Changing a minibinder against UPF0235 protein LFW1441_00406

The target is the archaeal UPF0235 protein LFW1441_00406.

Target sequence: MRFVVRVTPNAKETAFFMRDGVFCCRLKAKPLEGKANRELEETLSEALGKKVKIVRGAKSREKTCETDANEDDLKKIFDAGVAEPGQKGQ

Starting binder: SDEDMRRRLAEAIAELAREDPEALRRIIRDVARRAREYGYSEAQFIVQLIIDIMEALRERRRAQQ

All structures and binding outcomes here are computed predictions, and none has been tested by experiment.

What does Y38→R/I51→N do to the starting design, our first reference? The pair is predicted to bind worse. Binder Y38, in helix 2, originally rests on target P85, while I51, in helix 3, lies against target T14 and F16. The variant has no reliable pose. A polar asparagine may be a poor partner for a phenyl ring, but either change could be responsible.

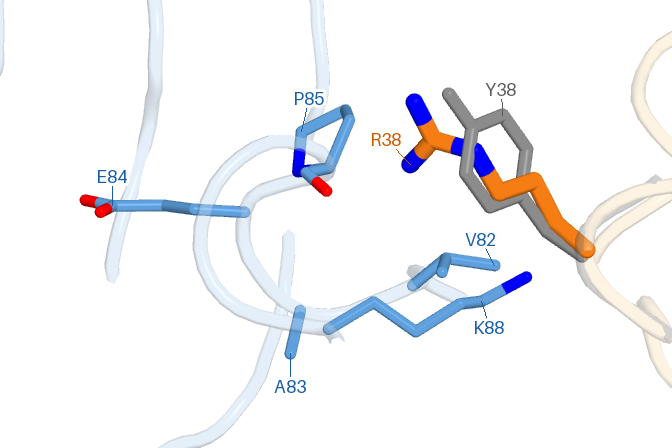
Y38→R laid onto the earlier pose near target V82, P85 and K88, with the old side chain gray, the new one orange and target residues blue. Only one of the repeated predictions is pictured each time, with dashes for its possible hydrogen bonds; the discussion ignores those that don't recur across predictions.

How does R8→Y/Q44→I fare? The calculation disfavors it. In helix 1, binder R8 hydrogen-bonds to the backbone of target A47 and L48 and touches L48 and G49. In helix 3, Q44 lies on target A80 and G81 and bonds to the G81 backbone. Neither replacement reproduces the old side chain's polar geometry, which may be why the model cannot place this binder with confidence.

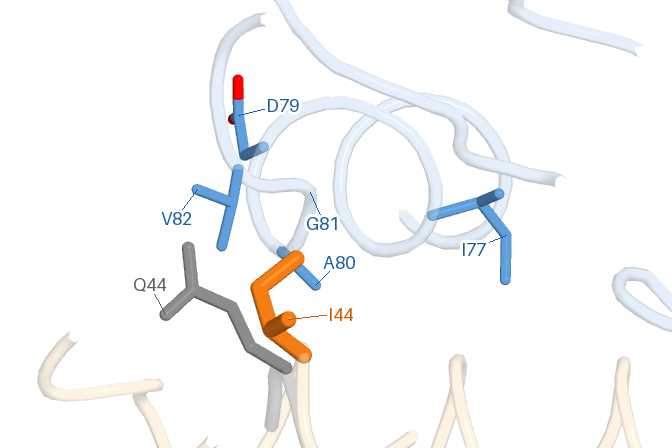
Q44→I laid onto the earlier pose beside target I77, A80 and G81.

What about Y38→R/Q44→Y? This combination is predicted to bind better and becomes the reference. Binder position 38 shifts from target P85 to G86, Y44 only grazes target A80 and G81, and binder R8 loses touch with target L48. These contacts do not explain the gain. Since Y38→R also appeared in the first round, its partner change evidently matters.

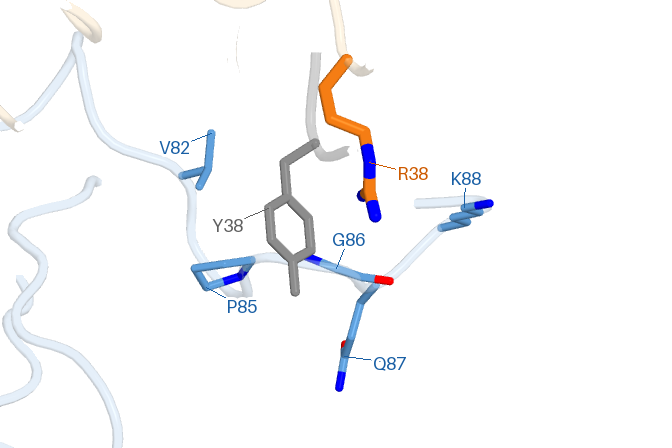
Y38→R beside target P85 and G86.

Does E55→Q, in helix 3, make a difference? Predicted binding is about the same, so the reference stays. Binder E55 forms a salt bridge with target K28 but also sits near the negative target E39. Glutamine still leans on K28 and adds a hydrogen bond to target T14, while binder R38 picks up target P85. The lost attraction may be offset by the new bond and relief from repulsion.

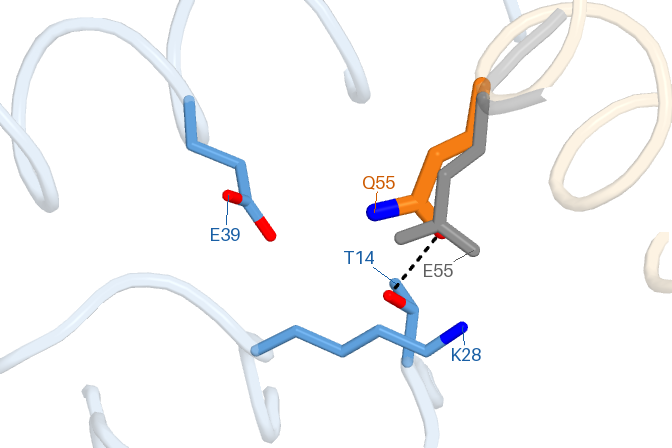
E55→Q among target T14, K28 and E39.

What happens with I51→F? It is predicted to bind far more weakly. The reference's isoleucine nestles among target T14, F16 and T43, whereas the phenylalanine variant finds no dependable pose. Both side chains are hydrophobic, so the likely problem is a ring too large or rigid for the space.

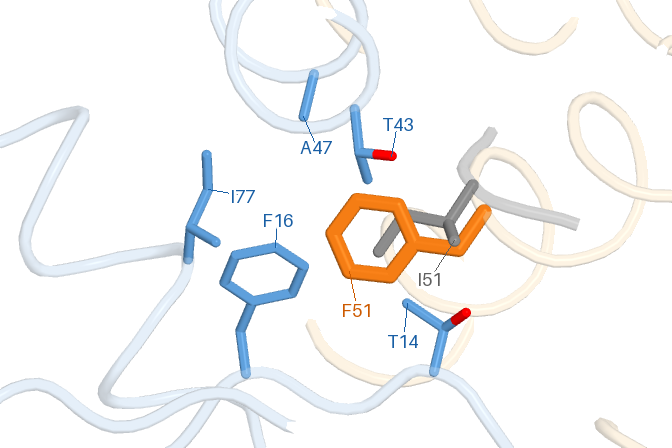
I51→F near target T14, F16 and T43.

How about V47→L/E55→D, both in helix 3? The calculation strongly disfavors the pair. Binder V47 sits against target I77 and A80, and E55 reaches target K28, but the variant's placement is uncertain. Leucine could crowd the nonpolar patch, or the shorter aspartate could miss the lysine. This round cannot separate the two.

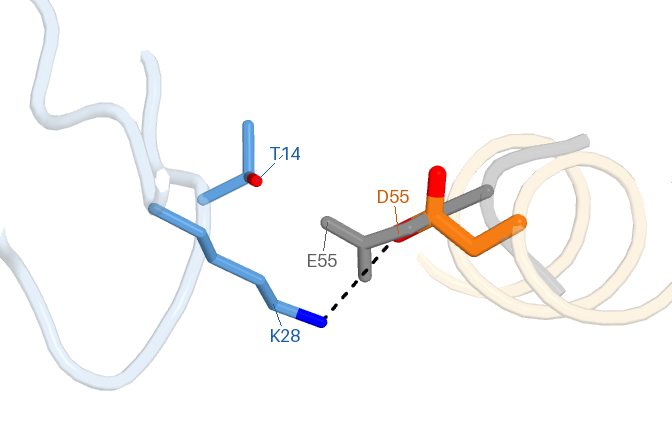
E55→D near target T14 and K28.

What comes of Q48→M, also in helix 3? It is predicted to bind much better, and the reference now carries it. Glutamine hydrogen-bonded to the backbone of target T14, while methionine lies across both T14 and F16. Binder Y44 also gains contacts with target F16 and V82, including a hydrogen bond to the F16 backbone. Binder R8 and R58 lose hydrogen bonds to target A47 and T43 respectively, and binder I51 leaves target T14. A flexible nonpolar chain plausibly suits the F16 surface well enough to outweigh those losses.

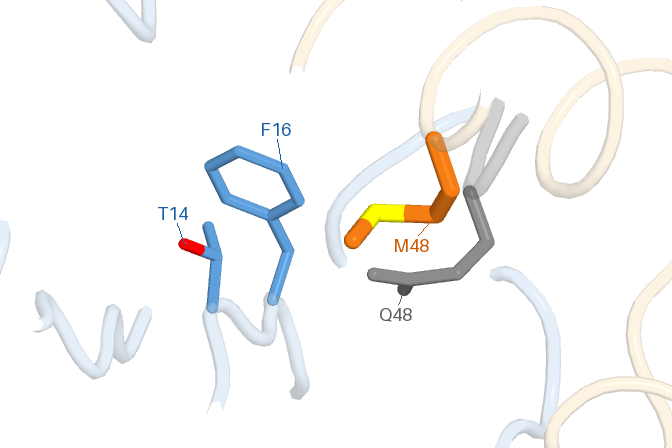
Q48→M beside target T14 and F16.

Where does R8→N lead? Much weaker binding is predicted. In the current reference, binder R8 hydrogen-bonds to the backbone of target E46 and rests on G49. With asparagine, no convincing pose emerges. Arginine's reach and positive charge probably suit the exposed backbone oxygens near the end of this target helix.

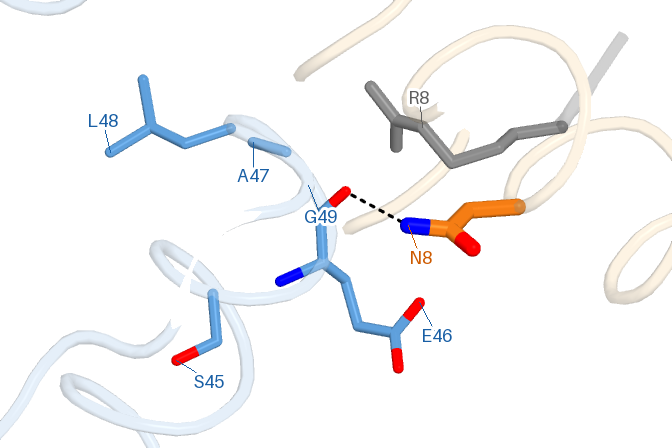
R8→N near target E46, A47 and G49.

What is the effect of Y40→M, in the loop before helix 3? It is predicted to destabilize the complex considerably. Binder Y40 covers target V82, but methionine makes no lasting contact. Binder Y44 also slips off V82 and touches target G81. The ring at position 40 may both cover the valine and help hold the other tyrosine in place.

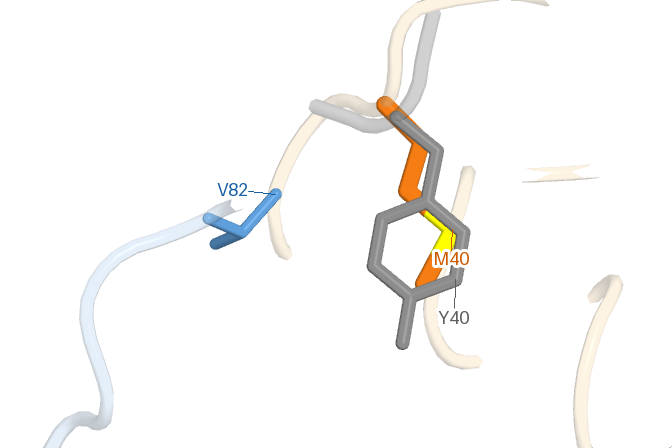
Y40→M next to target V82.

And I50→N, in helix 3? The variant is predicted to bind far worse. Binder I50 merely brushes target E46, yet replacing it leaves the binding mode unresolved. So faint a contact does not explain the result. The isoleucine may support the binder's own helical bundle, where asparagine would fit poorly.

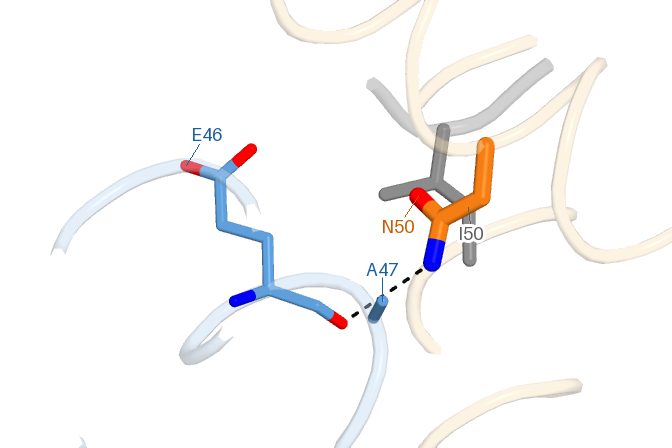
I50→N near target E46 and A47.

What does Y44→E/I50→P bring? It is heavily disfavored by the calculation. Binder Y44 spans target F16, I77, A80 and V82 and bonds to the F16 backbone, while I50 hardly meets the target. The variant has no trustworthy pose. Glutamate offers a charge to a nonpolar patch, and proline tends to break helices, so both are plausible causes.

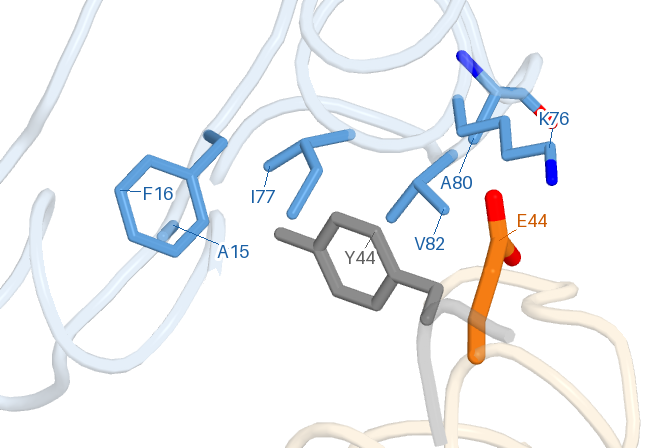
Y44→E laid onto the earlier pose among target F16, I77, A80 and V82.

How does the complex respond to G39→L/I51→L? The prediction is for much weaker binding. Binder G39, in the loop, only skims target V82, while I51 contacts target F16 and T43. The model cannot settle on a placement for the variant. The loop may need glycine's backbone freedom, or position 51 may need isoleucine's particular branching, but neither is tested alone here.

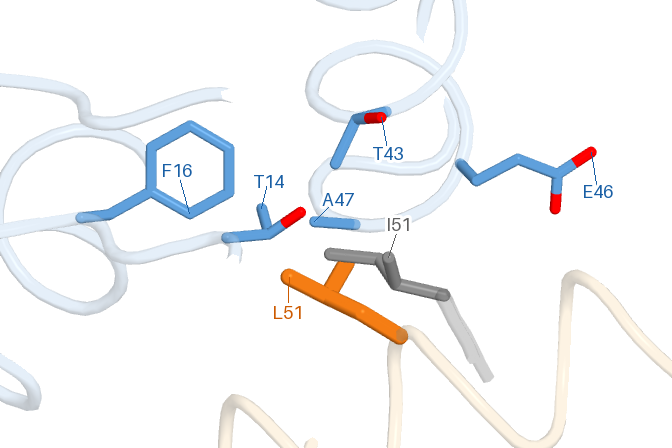
I51→L near target T14, F16 and T43.

What follows from R8→E/V47→A? The pair is predicted to destabilize the complex severely. Binder R8 had bonded to the backbone of target E46, and binder V47 had pressed against target A47 and I77. No firm pose remains. Glutamate cannot donate arginine's hydrogen bond, and alanine covers less nonpolar surface than valine, so either could contribute.

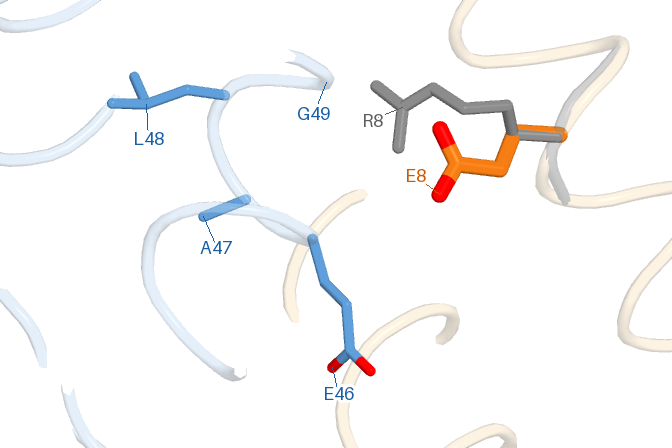
R8→E laid onto the earlier pose near target E46, A47 and G49.

How does E37→R/M54→R compare? It is predicted to bind more tightly and takes over as the reference. In helix 2, binder E37 scarcely touched target K88, whereas R37 forms a salt bridge with target E13. In helix 3, R54 lies against target E46 just as methionine did. Both changes put positive charge beside a glutamate, a likely source of the gain, though neither can be credited individually.

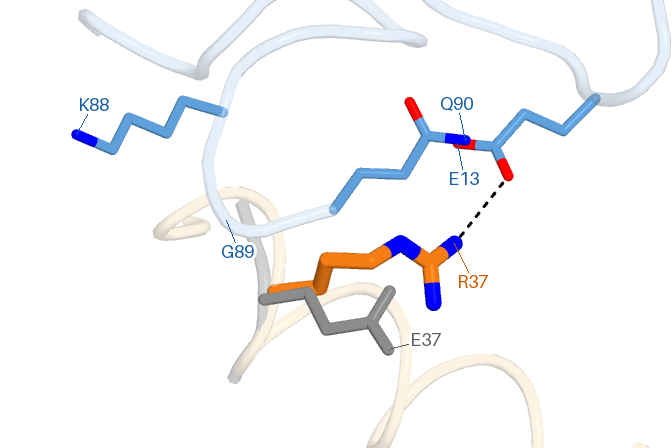
E37→R with target E13 and K88.

What happens under D2→Y/R38→M? Predicted binding is far worse. Binder D2, in helix 1, loses its salt bridge with target K76, and tyrosine finds no steady partner. R38, which now pairs with target E13 and rests on P85, gives way to a methionine on target V82. Binder Y44 loses its V82 contact. Binder R34 gains a salt bridge to E13, apparently too little to compensate.

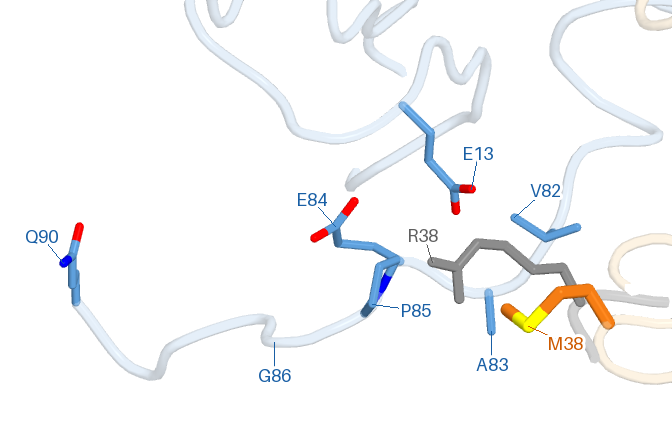
R38→M near target E13, V82 and P85.

What about D2→H by itself? This change is predicted to bind worse. Histidine, like tyrosine before it, makes no persistent contact in place of the salt bridge to target K76. Farther away, binder Y40 and Y44 both lose target V82, Y44 picks up target G81, and binder M48 loses target T14. The aspartate's charge may help hold the whole binder in position.

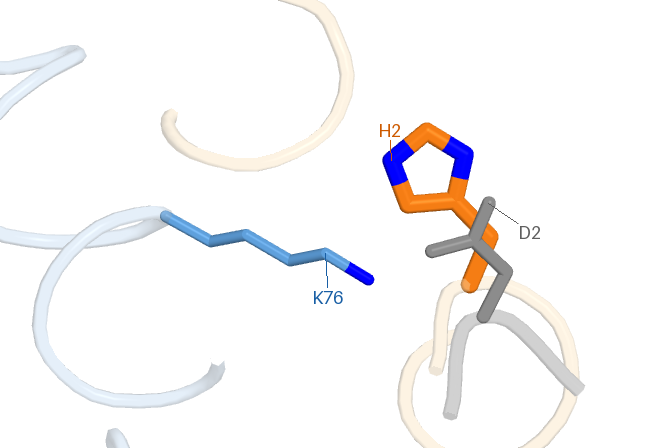
D2→H beside target K76.

What is the result of R38→L/I51→H? The calculation disfavors it by a wide margin. Binder L38 keeps target P85 but cannot pair with target E13, and binder R34 and R37 lose E13 too. H51 touches and hydrogen-bonds to target T14, giving up isoleucine's contacts with target F16, T43 and A47. That bond seems a poor exchange for the lost packing and salt bridges.

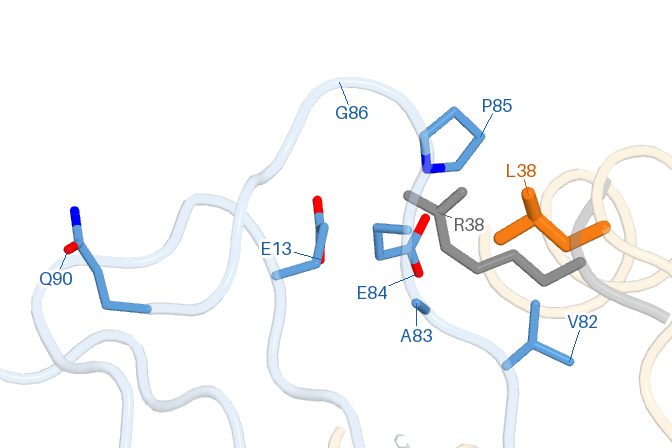
R38→L near target E13, V82 and P85.

How does Y44→D fare? It is predicted to bind far more weakly. The binder's tyrosine covered target F16, I77, A80 and V82 and bonded to the F16 backbone, while the aspartate variant cannot be placed reliably. A short, charged side chain probably leaves this nonpolar patch uncovered, consistent with the earlier glutamate variant.

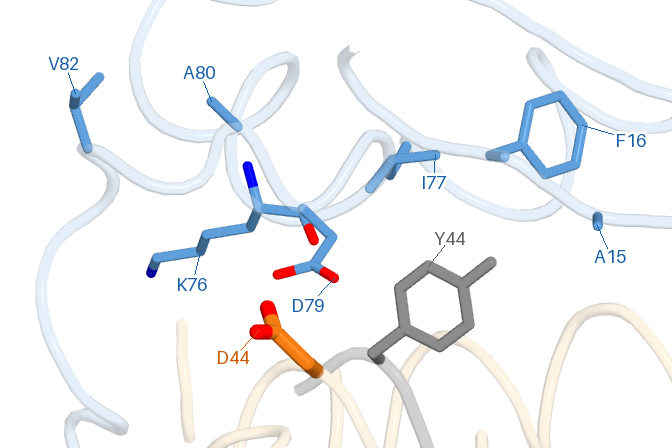
Y44→D among target F16, I77, A80 and V82.

The best design overall is the reference established by E37→R/M54→R, which also carries Y38→R/Q44→Y and Q48→M. It is predicted to bind far better than the starting design, and its interface is modelled with confidence.

Final binder: SDEDMRRRLAEAIAELAREDPEALRRIIRDVARRARRRGYSEAYFIVMLIIDIREALRERRRAQQ

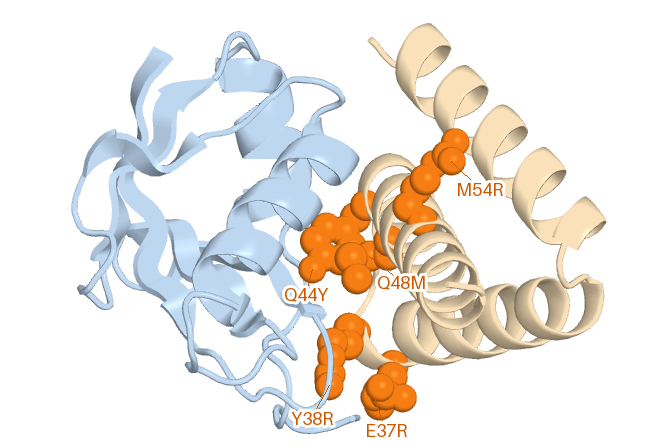
The whole final complex, with the target pale blue, the binder pale orange and side chains that differ from the start shown as orange spheres.

For this target, the predictions favor a closely fitted, largely nonpolar center on binder helix 3. That means tyrosine at 44 across target F16, I77, A80 and V82, methionine at 48 on target T14 and F16, valine at 47 against target A47 and I77, and isoleucine at 51 against target F16, T43 and A47. The loop's Y40 adds an aromatic cover for target V82.

Around this center, the calculation favors complementary charges. Binder R37 and R38 pair with target E13, R54 lies on target E46, and R58 pairs with target E42 and E46. Binder D2 meets target K76, and R8 supplies a long hydrogen-bond donor for the target's E46 backbone. Position 55, beside target K28, accepts glutamate or glutamine about equally.

The predictions argue against an acid at binder position 44, a bulky ring at 51, methionine at 40, a short side chain at 8 and loss of the negative charge at 2. They also favor keeping I50 despite its slight contact with the target. The case for keeping G39 and V47 is less certain, because each was changed only alongside another residue.